Client: The target is adenylate kinase from Pseudomonadota: MDLTRTLVIGNSGSGKSWLAERIAVHSGAAYVDLDLIHWLPGGYDVARERSEAIRLVQLAAEADRWVIEGIYGWLVNEVLADASALFWLCLDESECVANIRRRGVRRNGSLEAFDALQEWTTTYRSRTGSSSYVAHRTIFDRFSGDKKILLSRDAVTEFVGQLPL

The starting minibinder is: MSDDDDDSSSSESSELVETLRQLFKLLLRLNAIFLRAAYLLSGEDYDDDDDDSDSDTSRFKIFINIFMDILADVEKAAKR

Consultant: Every structure and binding outcome here comes from a computer prediction, and none is measured.

Client: How does the L28G design stack up against the starting binder?

Consultant: Far behind it in predicted binding, so the start remains the running best. L28, in the binder's first helix, rests against target A30, V32 and A60 and forms a backbone hydrogen bond with target Y31. With glycine there, no reliable bound arrangement emerges. Glycine removes the hydrophobic side chain and tends to loosen helices, and either effect could be responsible.

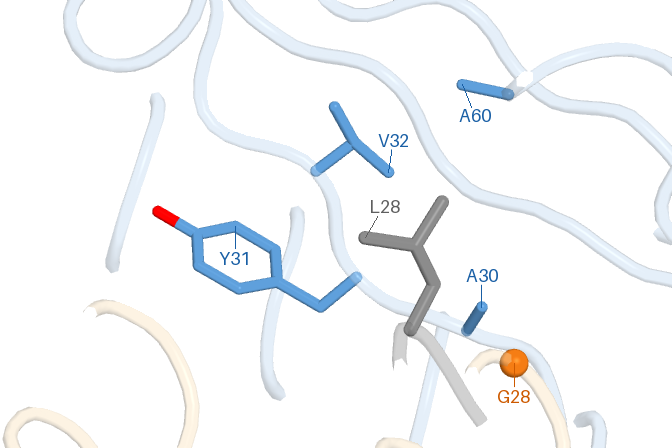
L28G is shown beside target A30, Y31, V32 and A60, with the old side chain gray, the new one orange and target residues blue. Each close-up shows one of several predicted models, with close polar atoms joined by dashes; only those that persist from model to model count as bonds in the text.

Client: Suppose D47E, N65R and D69E are present together. Does this become a poorer binder?

Consultant: Yes, it is predicted to be poorer, and none is kept. Binder loop position 47 only grazes the target either way. In the second helix, E69 preserves the salt bridge to target R48. R65 still touches target L36 and P41 but lacks the asparagine's hydrogen bonds to the backbone of L36 and W39, and binder I66 loses contact with P41. The missing bonds are a plausible cause, though this design cannot separate the three mutations.

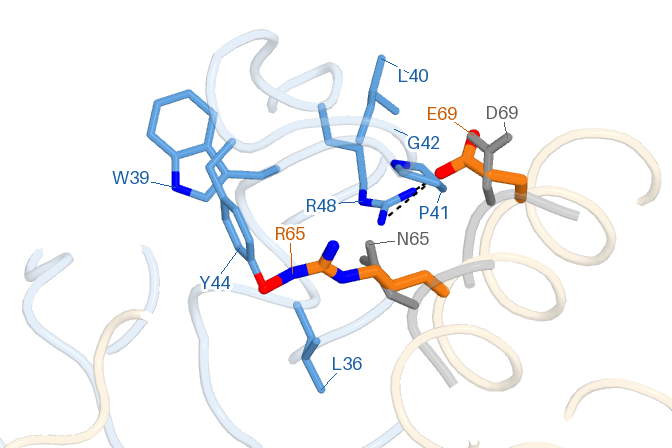
N65R and D69E are shown with target L36, W39, P41 and R48.

Client: Do L35I, D48S and K79A together improve complementarity with the target?

Consultant: Yes, predicted binding improves, and this becomes the running best. In the first helix, I35 keeps the leucine's contacts with target E21 and Y31 and adds V25. In the loop, S48 gives up the aspartate's interactions with target G15, N99 and R102 for a backbone hydrogen bond to W18, while binder D51 picks up G15. Near the binder's end, K79A removes a positive charge close to target R55. Better packing and less repulsion could both help, but no single mutation can take the credit.

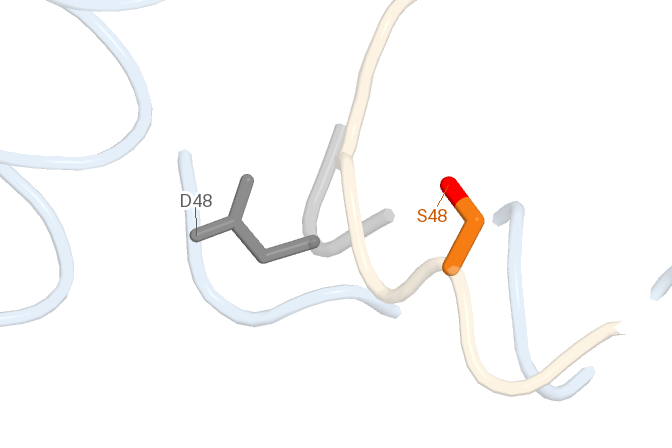
D48S is shown with the old binder laid onto the new pose and no target residue near enough to draw.

Client: Does combining L28I, R29I and E75Y tend to improve binding or spoil it?

Consultant: It spoils predicted binding badly, and all three are dropped. In the running best, binder L28 sits against target A30, V32 and A60, R29 touches target A30, and E75 pairs with target R55. The mutant has no trustworthy pose to compare. Isoleucine branches closer to the backbone than leucine, and tyrosine cannot supply the negative charge, but the blame cannot be divided.

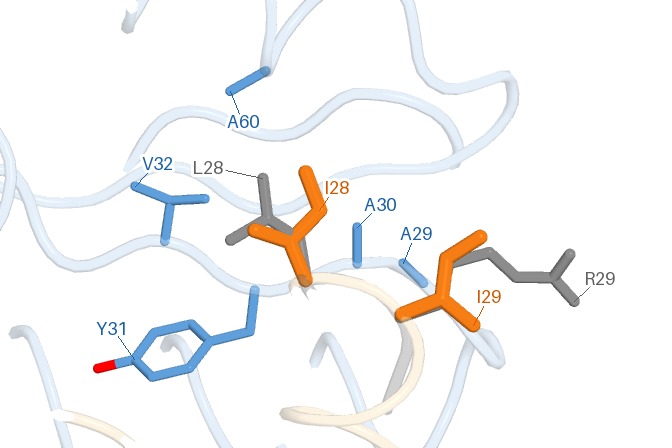
L28I and R29I are shown near target A30, Y31, V32 and A60.

Client: True or false: with L71I, the binder no longer binds as well as the running best.

Consultant: True, it is expected to bind far less well, so leucine stays. L71, in the second helix, only brushes target L56 and L59, and I71 brushes just L56. Yet the binder shifts: its F24 loses target L56, and its L28 loses both target A30 and the backbone bond to Y31. I infer that L71 helps position the first helix, a job that the differently branched isoleucine does poorly.

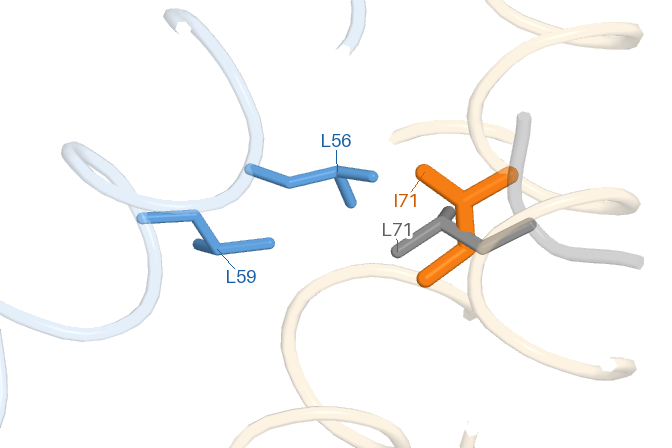
L71I is shown with target L56 and L59.

Client: True or false: N65R alone would cost the binder some of its binding.

Consultant: True, the prediction is weaker binding, and N65 stays. Arginine still lies against target L36 and P41, but its hydrogen bonds go to the backbone of L40 and G43 instead of L36 and W39. Binder D51 also lets go of target G15. The short asparagine amide seems better matched to this stretch of backbone, which fits the earlier design containing N65R too.

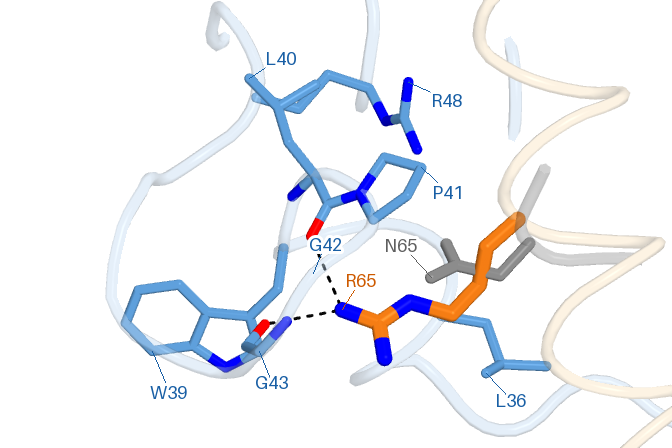
N65R is shown among target L36, W39, L40, P41 and G43.

Client: How does R36E compare with the running best?

Consultant: It is ahead in predicted binding and becomes the new running best. This first-helix position leans on target V25 with either side chain. Elsewhere, binder R29 gains a hydrogen bond to the backbone of target G28, while binder D51 loses G15. The glutamate forms no salt bridge with the target, so the contacts do not clearly explain the gain.

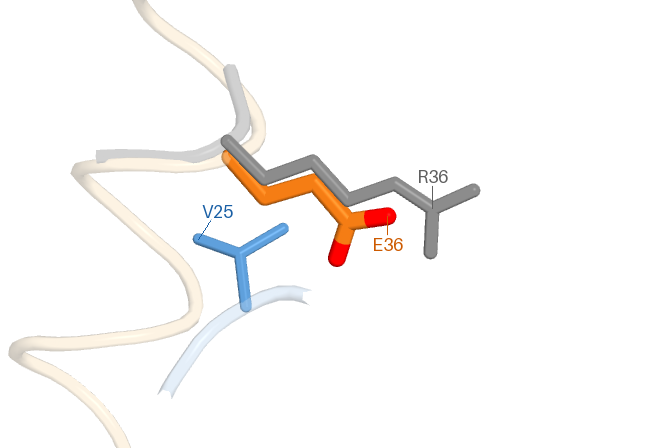
R36E is shown next to target V25.

Client: Suppose we add K25R. Is the binder poorer for it?

Consultant: No, it is predicted to be about as good, and K25 is retained. Both residues form a salt bridge from the first helix to target E62, though arginine packs against E62 where lysine packs against L59. The pose moves, costing binder R21 its bridge to E62 and binder I35 its contact with target V25. Either positive side chain appears to serve.

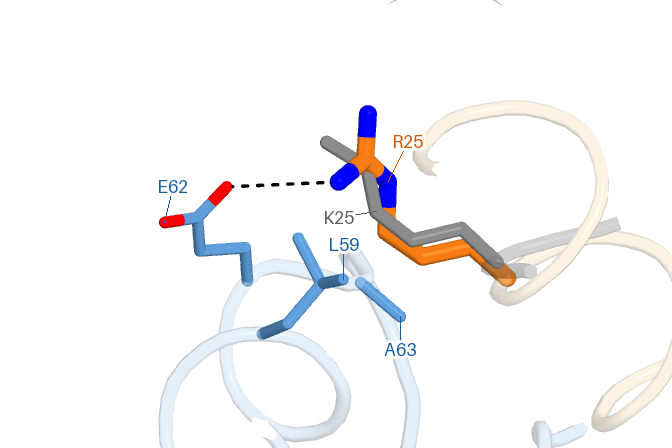
K25R is shown with target L59, E62 and A63.

Client: Do A32I, A72S and E75D make for a better fit?

Consultant: No, modelled binding worsens, and the running best stands. In the first helix, I32 extends the alanine's contact with target A24 to V25 and G28, while binder R29 loses its bond to G28. In the second helix, S72 still touches target E52 and D75 still pairs with target R55. Crowding at 32 could matter, as could the lower helix preference of serine and aspartate, but these mutations are not tested separately.

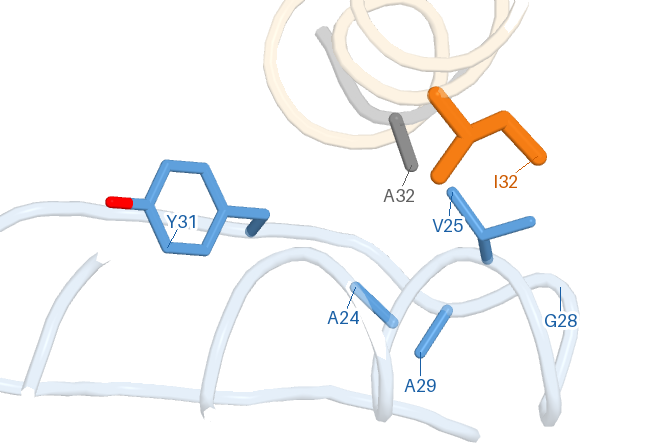
A32I is shown beside target A24, V25 and G28.

Client: Can you tell me whether L28F helps or harms binding?

Consultant: It harms predicted binding severely and is discarded. Where binder L28 fits against target A30, V32 and A60, phenylalanine yields no dependable complex. Its rigid ring may be too bulky there. Along with the glycine result and, less directly, the design containing isoleucine, this suggests that the site needs leucine's size and shape as well as its hydrophobicity.

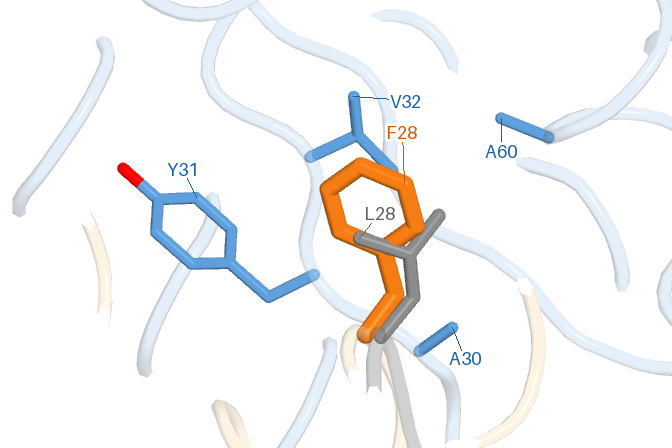
L28F is shown with target A30, Y31, V32 and A60.

Client: True or false: with D69P, the binder falls short of the running best.

Consultant: True, far short in the prediction, so D69 stays. The aspartate lies against target P41 and forms a salt bridge with target R48, whereas the proline design finds no convincing pose. Proline removes the charge and lacks the backbone NH that the second helix needs, so both the fold and the interface may suffer.

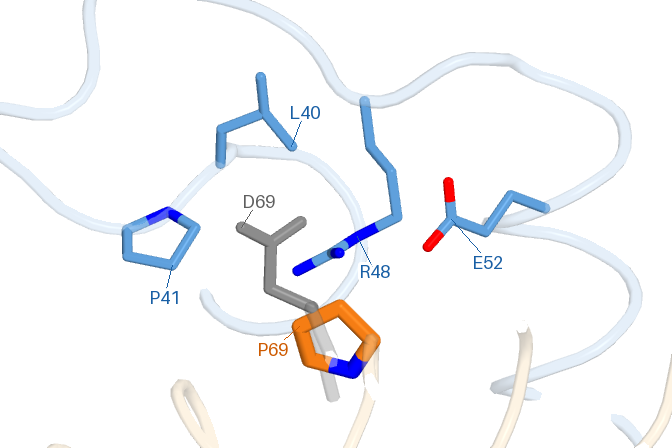
D69P is shown near target L40, P41, R48 and E52.

Client: True or false: N31Y would give up some binding.

Consultant: True, computed binding falls, and asparagine is kept. From the first helix, binder N31 touches target Y31 and hydrogen bonds to its backbone. Tyrosine keeps the contact but loses the bond, and a new contact between binder D49 and target R103 does not appear to compensate. An exposed strand backbone probably suits a small polar partner better than a large ring.

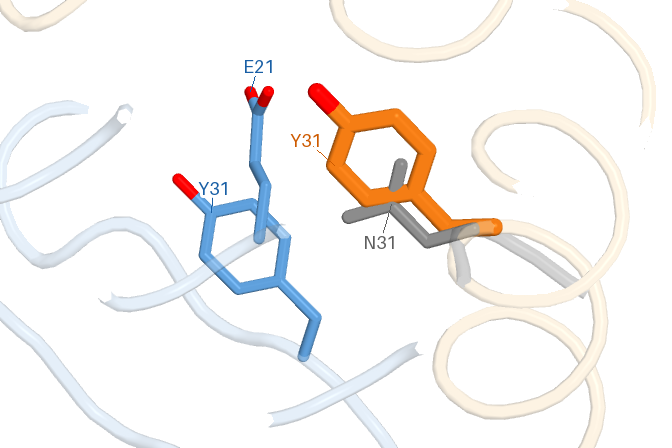
Binder N31Y is shown with target E21 and Y31.

Client: Where does D69L stand against the running best?

Consultant: Far behind in predicted binding, so it is set aside. Leucine still touches target P41 but cannot pair with R48, and the binder moves. Its D50 gains target G13 and K16, and its N65 reaches R48. However, binder N31, I35 and N65 lose their links to the target's Y31 backbone, V25 and L36 backbone, respectively. Since leucine suits helices well, the missing charge is the likelier cause, and proline lacks that charge too.

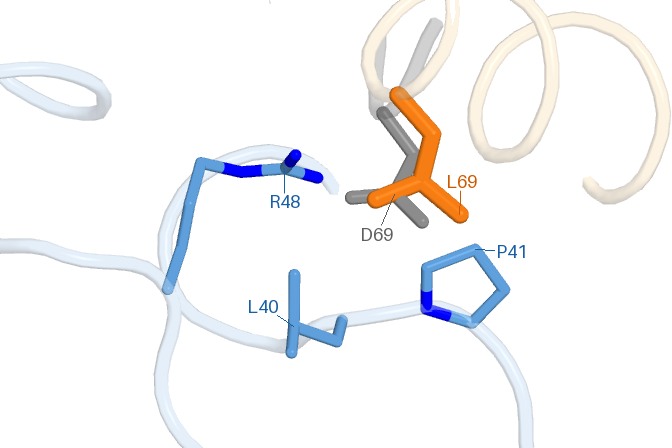
D69L is shown beside target L40, P41 and R48.

Client: If D54N is present, does the binder get worse?

Consultant: No, its predicted binding is much the same, and D54 remains. This binder loop residue goes from skimming target R107 to making a backbone hydrogen bond with target R106. Neither its charge nor that bond seems to matter much, perhaps because the loop is flexible.

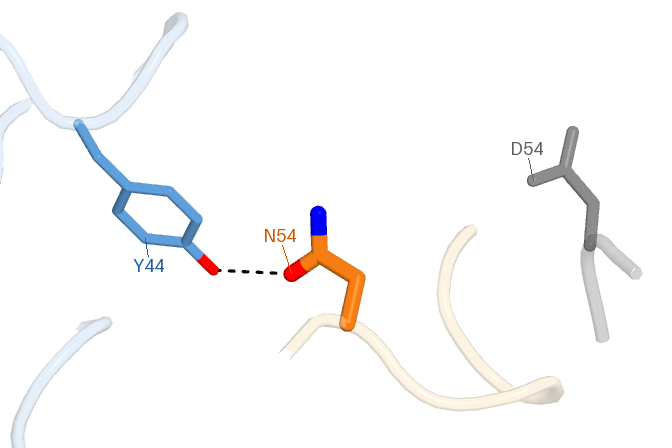
D54N is shown near target Y44, with the old binder laid onto the new pose.

Client: Does F24Y improve complementarity at the interface?

Consultant: Yes, predicted binding improves, and the mutation is carried forward. In the first helix, F24 lies against target L56, L59 and A60. Tyrosine keeps the two leucines, gives up A60 and adds a hydrogen bond to the backbone of L56. Binder R21 loses its bridge to target E62, and binder K25 its contact with L59. The likely benefit is a hydroxyl that finds a partner while the ring still covers hydrophobic surface.

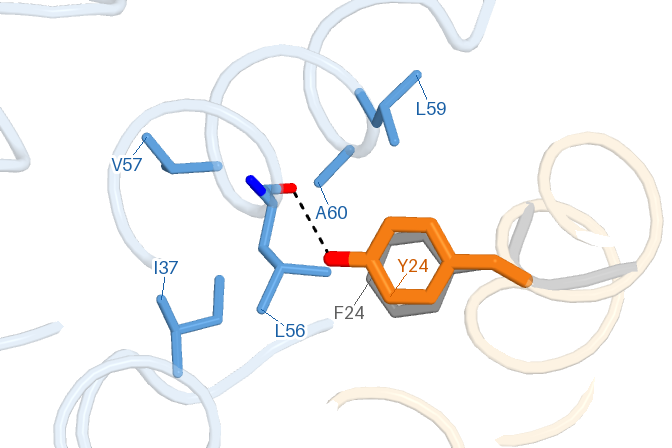
F24Y is shown with target I37, L56, V57, L59 and A60.

Client: Which design is best overall?

Consultant: The one carrying F24Y, L35I, R36E, D48S and K79A. It has a confidently modelled interface and is predicted to bind far better than the start.

Its sequence is: MSDDDDDSSSSESSELVETLRQLYKLLLRLNAIFIEAAYLLSGEDYDSDDDDSDSDTSRFKIFINIFMDILADVEKAAAR

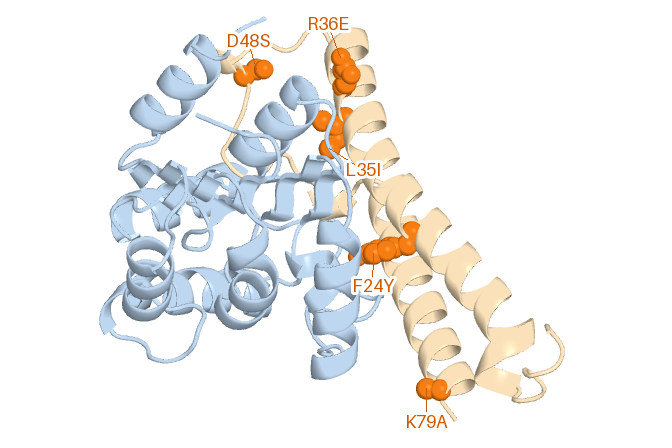
The whole final complex is shown with the target pale blue, the binder pale orange and the side chains that differ from the start as orange spheres.

Client: What does this target want from a binder?

Consultant: The predictions favor two helices that combine closely fitted hydrophobic side chains with hydrogen bonds to the target's backbone. On the first, they favor leucine at 28 against target V32 and A60, tyrosine at 24 against target L56 and L59, and asparagine at 31 for the backbone of target Y31. Lysine or arginine at 25 pairs with target E62, and glutamate is preferred to arginine at 36. Binder I35 and Y39 contact the target helix bearing E21, though their individual contributions are untested.

On the second helix, they favor asparagine at 65 for the backbone of target L36 and W39, aspartate at 69 for target R48, and leucine at 71, apparently as a support. Binder M68 covers target L36, I37 and L56, while binder K61, E75 and K76 pair with target E21, R55 and E52. Contacts from the acidic loop come and go and look less important.

The predictions argue against glycine or a bulky ring at binder position 28, tyrosine at 31, arginine at 65, proline or leucine at 69, and isoleucine at 71, even though that position hardly meets the target.